Researcher: The surface this binder covers is a helical stretch and adjoining loop of a bacterial shikimate kinase, where hydrophobic side chains lie among charged ones.

The target sequence is MLGEPIILNNNIFLVGPMGVGKTTIGRHIADEIGLTFIDSDREIENRTGVEIPLIFEFEGEIGFRKREQAVIAELTTLSNIILSTGGGVVLNEQNRHHLQTRGYVIYLHASVEDLLERTAHSRNRPLLQIENPRTKLEQIMTERHPLYQSVAHVTIETGHRTIRQVVKAVLKHLRKILGKDEYITS

The starting minibinder, 66 residues long, is SALERMERLLEALRNSGAPWAKFLYYPLLKVYENRDDGSSEEVLRAEVEKFERVYERLARKERERR

Co-folded model of the target and the binder:
Amino acid sequence: MLGEPIILNNNIFLVGPMGVGKTTIGRHIADEIGLTFIDSDREIENRTGVEIPLIFEFEGEIGFRKREQAVIAELTTLSNIILSTGGGVVLNEQNRHHLQTRGYVIYLHASVEDLLERTAHSRNRPLLQIENPRTKLEQIMTERHPLYQSVAHVTIETGHRTIRQVVKAVLKHLRKILGKDEYITS
Amino acid sequence: SALERMERLLEALRNSGAPWAKFLYYPLLKVYENRDDGSSEEVLRAEVEKFERVYERLARKERERR
């Protein structure tokens, strides 16, 4: 009798803070190993017809998290996907359960310093109206880092690495856990 | 009046088939249904102006995608 596959349903789920490159990294991995790439935040926007900041403005964080929970519950029933999730997806226990039991969760980690450096490049955006971004990121990561760790099957460091290097590290890890002859089939 | 503007906007949103129209409709309907809860005309006017501004932006985006 064959045991359960290490990568349930041939699904890979990416978690981690905003700015770590989940969507770009996930899209590259999907292309390399033949999975369908999905971004849950984009799915929320497609279903509502509006951008996430507008959802927060009109329905608050509570409304957004309800929509996020519904989307995560549905998307994780699919097979052969790589799913990029929002930075706050791990705040909800049901989301963590679905991610852990329906696929292989990869935590893409970056330090607060790395995230600050990446957002400094984006500071031309006038919509970033936070008084102390370092303090806010530290607060977010203090709360969320343990949740990312608890849900993840593996953590991959992104600091001081290019997107290509991170993709290579993820692929190397996936080959290791599946043995030397990888068979992630559609 | 603010109420008349709300009524016109609700009608426009209800007649639209776009997902973003549904997203705006129910929050605006809730504001309209609660209009007698002691809110001042200035508060109601500010609310409808917010919805109108968002409506105009989203409707423009939709026309540009066609």
């Amino acid at each position: 009798m064959l045991g359960e596959p290490i990568i349930l349903n041939n699904n890979i789920f990416l978690v981690g803070p905003m700015g770590v490159g989940k969507t770009t990294i996930g899209r590259h991995i999907a292309d390399e190993i033949g999975l369908t790439f999905i971004d849950s935040d984009r799915e929320i926007e497609n279903r509502t017809g509006v951008e996430i900041p507008l959802i927060f403005e009109f329905e608050g964080e509570i409304g957004f998290r309800k929509r996020e929970q519904a989307v995560i519950a549905e998307l994780t029933t699919l097979s052969n996907i790589i799913l990029s999730t929002g930075g706050g997806v791990v705040l909800n226990e049901q989301n963590r359960h679905h991610l852990q039991t329906r696929g292989y969760v990869i935590y893409l980690h970056a330090s607060v310093e790395d995230l600050l450096e990446r957002t400094a490049h984006s500071r031309n955006r006038p919509l970033l109206q936070i008084e102390n971004p370092r303090t806010k990121l530290e607060q977010i990561m203090t709360e969320r880092h343990p949740l990312y760790q608890s849900v993840a099957h593996v953590t991959i460091e992104t600091g001081h690495r290019t997107i290509r290097q991170v993709v290579k590290a993820v692929l190397k890890h996936l080959r290791k856990i599946l043995g030397k002859d990888e068979y992630i089939t559609s | 009046s603010a109420l008349e503007r709300m009524e016109r906007l609700l009608e426009a949103l209800r007649n639209s088939g776009a997902p973003w129209a549904k997203f705006l409709y129910y929050p605006l309907l809730k504001v309209y249904e609660n209009r007698d809860d002691g809110s001042s005309e200035e508060v109601l006017r500010a609310e409808v102006e917010k919805f109108e501004r968002v409506y105009e932006r989203l409707a423009r985006k939709e026309r540009e995608r066609r």

How do they meet?

Modeller: The binder's second and third helices lie against target residues T48 to E59, with several side chains gathered around the target's F58. Every structure and binding outcome here is computed, and none is measured. Each trial edits the binder and is compared with the best design so far, the reference.

Researcher: The first trial is G38→F, at a loop glycine with no steady target contact. Is the variant predicted to lose affinity?

Modeller: No, predicted affinity is about the same, so the reference stays. The phenylalanine finds no lasting partner on the target either.

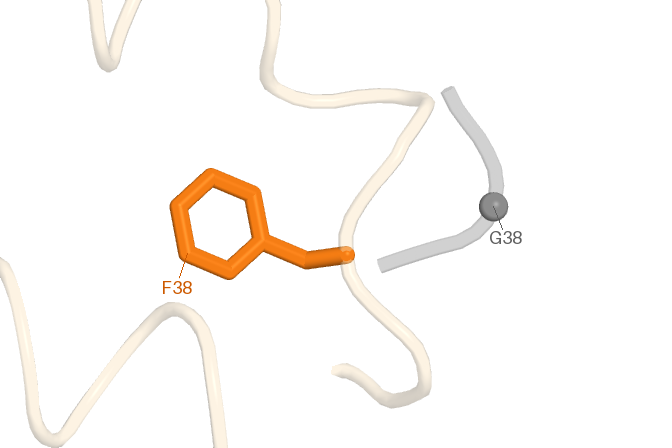
G38→F, with the old binder laid onto the new pose and no target residue near enough to draw; close-ups show old side chains gray, new ones orange and target residues blue. Throughout, dashed lines are the polar contacts of just the one model drawn; the text counts only contacts that most of the models share.

Researcher: P27, in the second helix, only grazes target F58. If we make P27→N, do we lose predicted affinity?

Modeller: No, we gain a great deal, and this becomes the reference. N27 rests against target F58 and E59 and hydrogen-bonds to E59, while binder F23 now reaches target R67. The amide probably helps by giving the carboxylate a donor, and removing proline may also steady the helix.

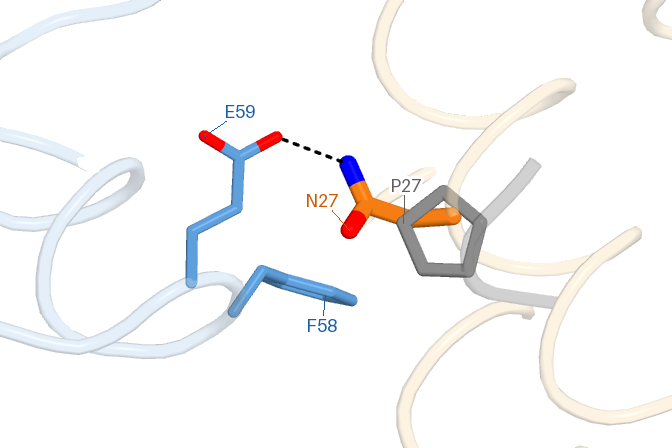
P27→N beside target F58 and E59.

Researcher: K30, further along that helix, has no regular target partner. Would K30→R be a step backward?

Modeller: More like standing still, in the prediction. Arginine keeps the positive charge and also makes no steady contact, so K30 stays.

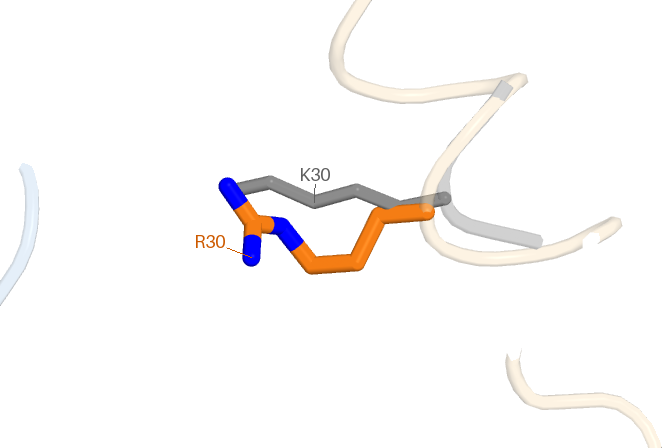
K30→R, with no target residue close enough to draw.

Researcher: Now P19→A, L24→I, K50→R and F51→L together. P19 brushes target R47, T48 and G49, the other three lie against target F58, and K50 also meets target E57. What do you expect for binding?

Modeller: Probably much weaker binding, so the reference stands. A19 touches target T48, R50 forms a salt bridge with target E57, and R50 and L51 still meet target F58. But I24 loses that ring, and binder F23 loses target T48 and R67. The lost packing may outweigh the salt bridge, though no edit can be singled out.

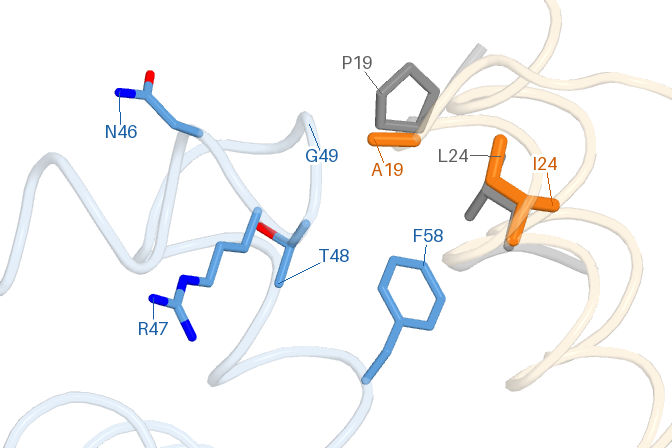
P19→A and L24→I with target N46, R47, T48, G49 and F58.

Researcher: N27 touches target F58 and hydrogen-bonds to target E59. Does N27→H reduce the modelled hold?

Modeller: Yes, the predicted hold is reduced, and N27 stays. Histidine keeps both partners and the hydrogen bond, but binder F23 loses target T48. Perhaps the bulkier ring shifts the helix, so preserving a hydrogen bond is not enough.

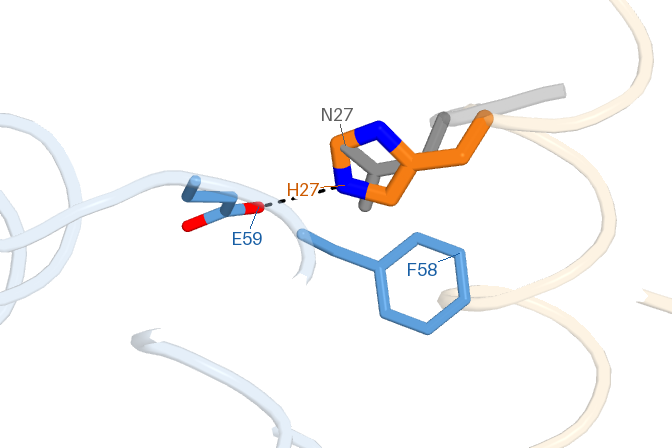
N27→H beside target F58 and E59.

Researcher: Binder K50, in the third helix, lies against target E57 and F58. Does the K50→Y variant lose affinity?

Modeller: Yes, it is predicted to, and the edit is dropped. Tyrosine meets the same residues, but binder V54 loses target L54. A flexible, positive side chain may suit this spot beside a glutamate better than a rigid, neutral ring.

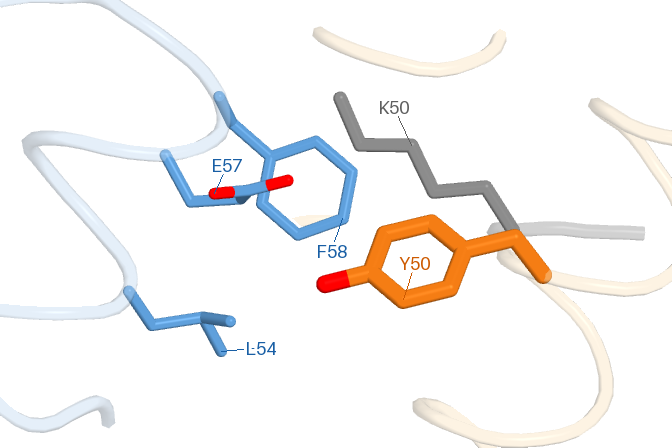
K50→Y with target L54, E57 and F58.

Researcher: Take P19→N, F23→Y, K50→L and L58→I. Binder F23 sits among target T48, V50, I55, F58, E59 and R67. P19 skims the target near T48, K50 meets target E57 and F58, and binder L58 grazes target V50 and L54. Do we lose affinity?

Modeller: Yes, predicted affinity falls sharply, and the reference is unchanged. No reliable bound arrangement emerges, so there are no new contacts to read. Tyrosine's hydroxyl may fit poorly in the snug site around position 23, but any of the edits could contribute.

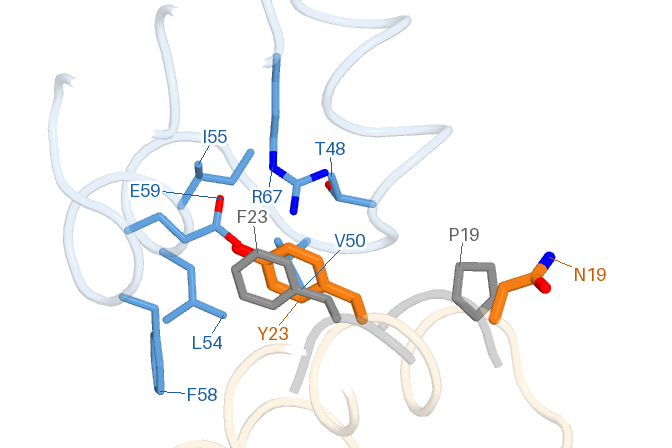
F23→Y and P19→N laid onto the earlier pose, with target residues including T48, V50, I55 and F58.

Researcher: What about F23→I, N27→A, L58→V and K61→F? F23 fills that site, N27 bonds to target E59, binder L58 brushes target V50 and L54, and K61 just reaches target E51. Is that a step backward?

Modeller: Yes, predicted binding worsens greatly, and none is kept. The binder's placement becomes uncertain. Giving up both the aromatic ring and the hydrogen-bonding amide is a plausible cause, though their effects cannot be separated.

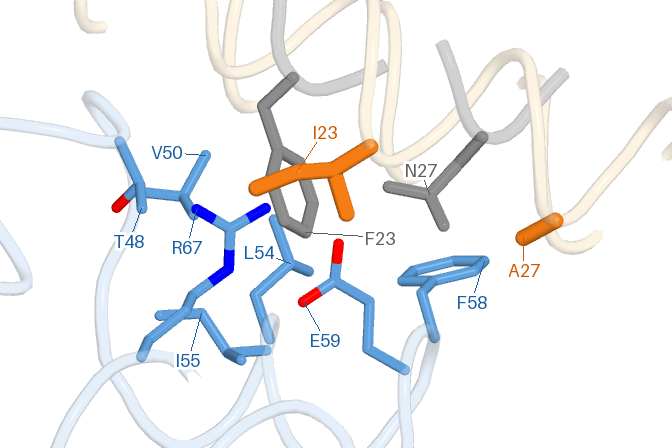
F23→I and N27→A with target residues including V50, I55, F58 and E59.

Researcher: Next come W20→K, F23→K, N27→Y and K50→H. W20 rests on target G49 and makes a backbone-to-backbone hydrogen bond with target T48. The other three surround target F58. What should this do to binding?

Modeller: Probably weaken it severely, so we keep the reference. The model finds no convincing complex. Lysines could keep the backbone bond, but they replace broad rings with charged chains, which may be costly to bury against this patch.

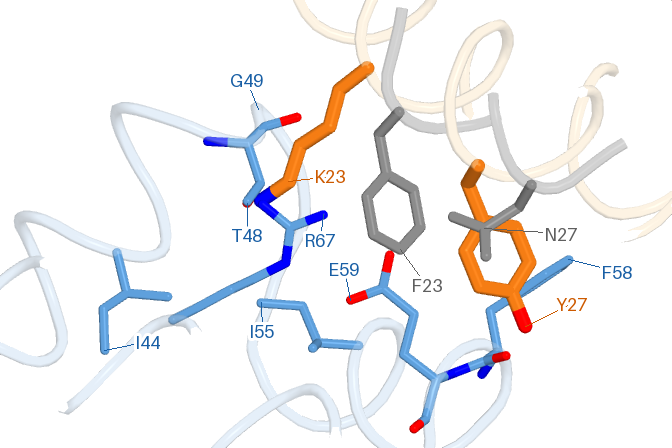
F23→K and N27→Y laid onto the earlier pose, with target residues including T48, I55, F58 and E59.

Researcher: Binder V54, in the third helix, touches target L54 and F58. Does V54→F loosen the hold?

Modeller: Yes, the modelled hold is looser, and valine stays. Phenylalanine touches the same residues, so the contacts alone don't explain it. There may be too little room for a ring.

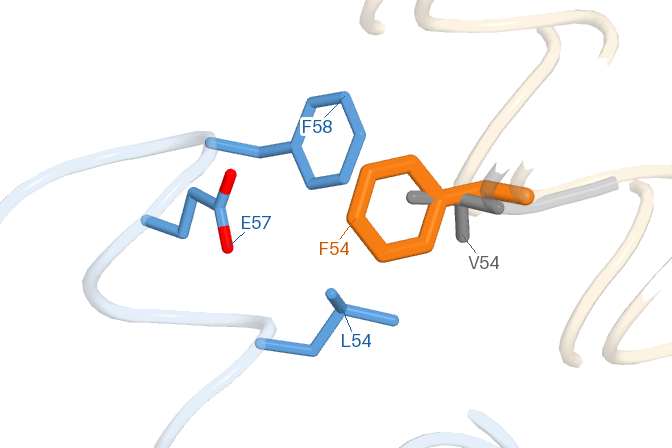
V54→F with target L54, E57 and F58.

Researcher: Consider Y26→E, D37→G, V54→A and R66→Q. Only V54 has steady target contacts, with L54 and F58. Does this variant lose affinity?

Modeller: No, it gains predicted affinity, and all four edits enter the reference. A54 keeps target F58 and lets go of target L54, while the other three remain without steady contacts. A smaller side chain might let the helix settle closer, but the others could act through charge or folding, so alanine cannot take the credit alone.

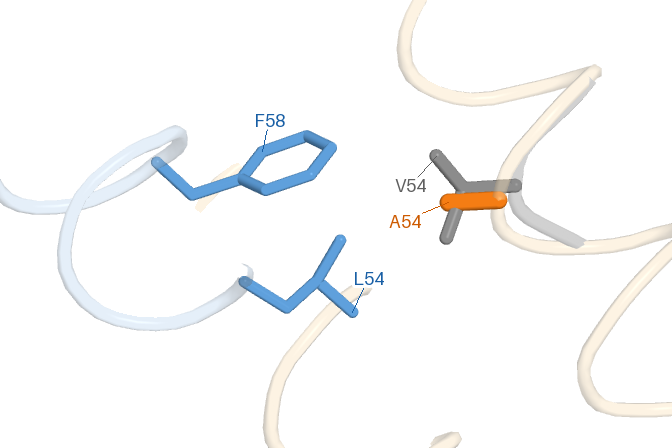
V54→A with target L54 and F58.

Researcher: If we make A54→K, replacing that alanine against target F58, do we lose affinity?

Modeller: Yes, predicted affinity falls, and A54 stays. Yet lysine touches target L54 and F58 and forms a salt bridge with target E57. Binder F23 also gains target L54, and N27 regains target F58. Extra contacts evidently don't guarantee a better prediction. As with phenylalanine, size may be the problem.

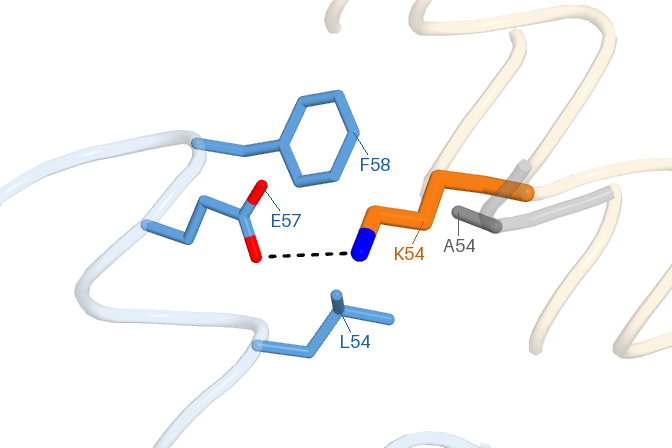
A54→K with target L54, E57 and F58.

Researcher: Now P19→E, F23→R, N27→W and K50→V. P19 skims target R47 to G49, F23 lies between target T48 and F58, N27 bonds to target E59, and K50 meets target E57 and F58. Would these set the binder back?

Modeller: Yes, a long way in the prediction, and they are discarded. No dependable pose is found. Arginine at 23 would bring positive charge near target R67, and tryptophan might crowd target E59, but both are inferences.

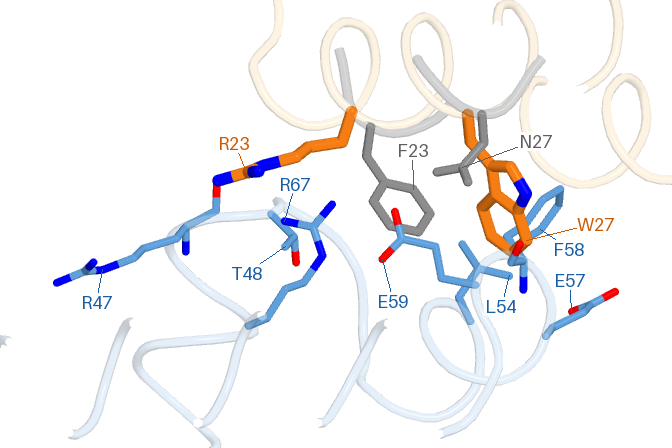
F23→R and N27→W laid onto the earlier pose, with target residues including T48, F58, E59 and R67.

Researcher: And F23→V, N27→D, K50→Y and F51→N? Binder F23, K50 and F51 all touch target F58, while N27 bonds to target E59. What do you expect?

Modeller: Probably far weaker binding, leaving the reference in place. The complex cannot be modelled with confidence. Aspartate would face a like charge on target E59, and target F58 would lose two aromatic neighbours. K50→Y was also unfavorable alone, so several causes may combine.

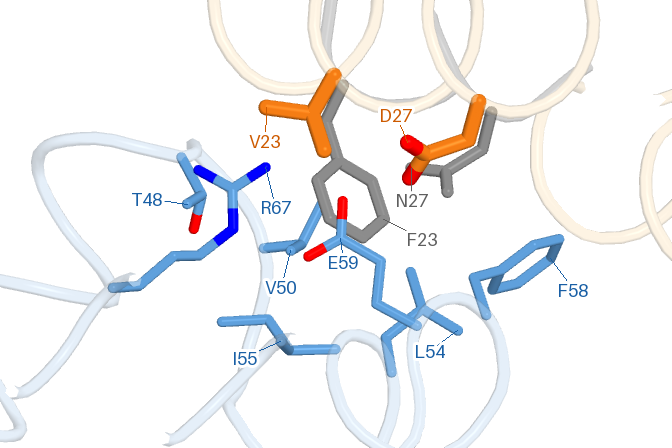
F23→V and N27→D laid onto the earlier pose, with target residues including I55, F58, E59 and R67.

Researcher: R8, in the first helix, makes no steady target contact. Does R8→E reduce the hold?

Modeller: No, the predicted hold is essentially unaffected, and R8 stays. Glutamate makes no contact either, so the charge reversal is probably too remote to matter.

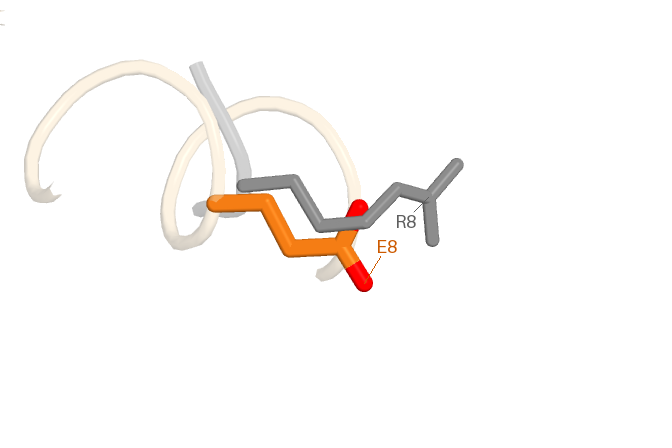
R8→E, with no target residue close enough to draw.

Researcher: Take F51→V, A54→D, L58→Y and K61→L, all in the third helix. Binder F51 and A54 touch target F58, binder L58 rests on target V50, and K61 grazes target E51. Is affinity lost?

Modeller: Yes, the predicted loss is large, and nothing carries forward. There is no trustworthy pose to inspect. Aspartate would sit by a hydrophobic ring and near target E57, while valine offers less packing surface, but neither effect is isolated.

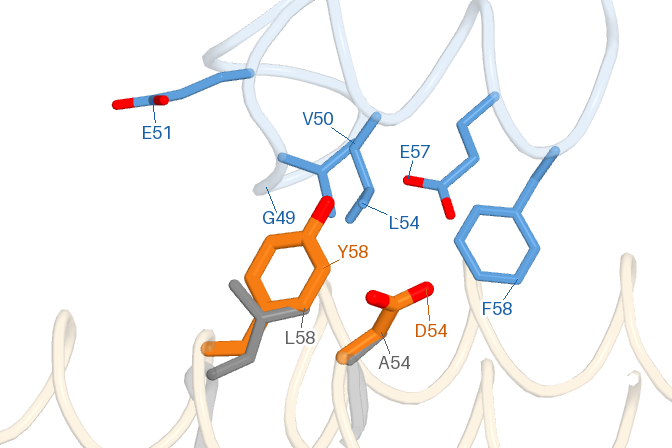
L58→Y and A54→D laid onto the earlier pose, with target residues including V50, L54, E57 and F58.

Researcher: K30 still has no steady target partner. If we make K30→R in this reference, do we lose affinity?

Modeller: No, predicted affinity stays about level, and K30 remains. This time arginine forms a salt bridge with target E59. An exposed ion pair may gain little over the same charges surrounded by water.

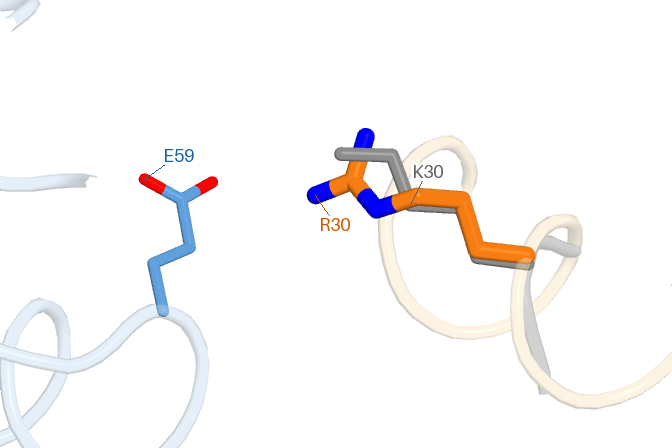
K30→R beside target E59.

Researcher: Consider F23→I, L24→N, K50→E and L58→F. Binder F23, L24 and K50 flank target F58, K50 also meets target E57, and binder L58 touches target V50. Would this be a step backward?

Modeller: Yes, a large one in the prediction, so the reference holds. The binder has no well-defined placement. Thinner hydrophobic packing around target F58 and repulsion between the new glutamate and target E57 could both contribute.

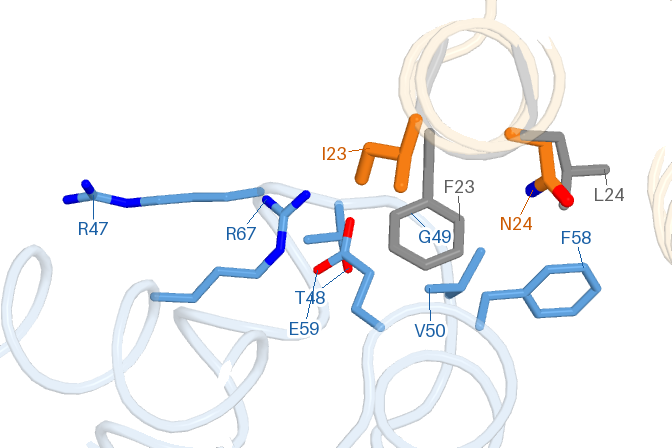
F23→I and L24→N laid onto the earlier pose, with target residues including T48, V50, F58 and E59.

Researcher: Which design comes out best overall?

Modeller: The one carrying P27→N, Y26→E, D37→G, V54→A and R66→Q. It is predicted to bind far better than the start, with a confidently modelled interface.

Its sequence is SALERMERLLEALRNSGAPWAKFLYENLLKVYENRDGGSSEEVLRAEVEKFERAYERLARKERERQ

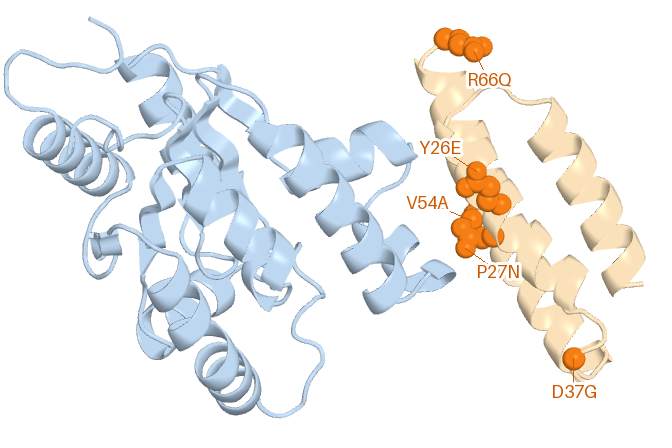
The final complex, with the target pale blue, the binder pale orange and side chains that differ from the start as orange spheres.

Researcher: So what does this target want from a binder?

Modeller: The predictions favor enclosing target F58 with binder F23, L24, F51, A54 and the chain of K50. Binder W20 and L58 cover the target's loop at G49 and V50, with W20's backbone bonded to target T48. F23 reaches most widely, and every variant replacing it fares far worse, though always alongside other edits.

The clearest single gain is asparagine at binder position 27, a compact hydrogen-bond donor for target E59, favored over proline and histidine. Position 50 favors lysine over tyrosine beside target E57, and position 54 appears to want a small nonpolar side chain.

The predictions argue against bulk at 54 and, less directly, against stripping hydrophobic side chains from around target F58 or placing acids near target E57 and E59. Single edits at binder positions 8, 30 and 38 change little, and an added salt bridge does not by itself make a better predicted binder.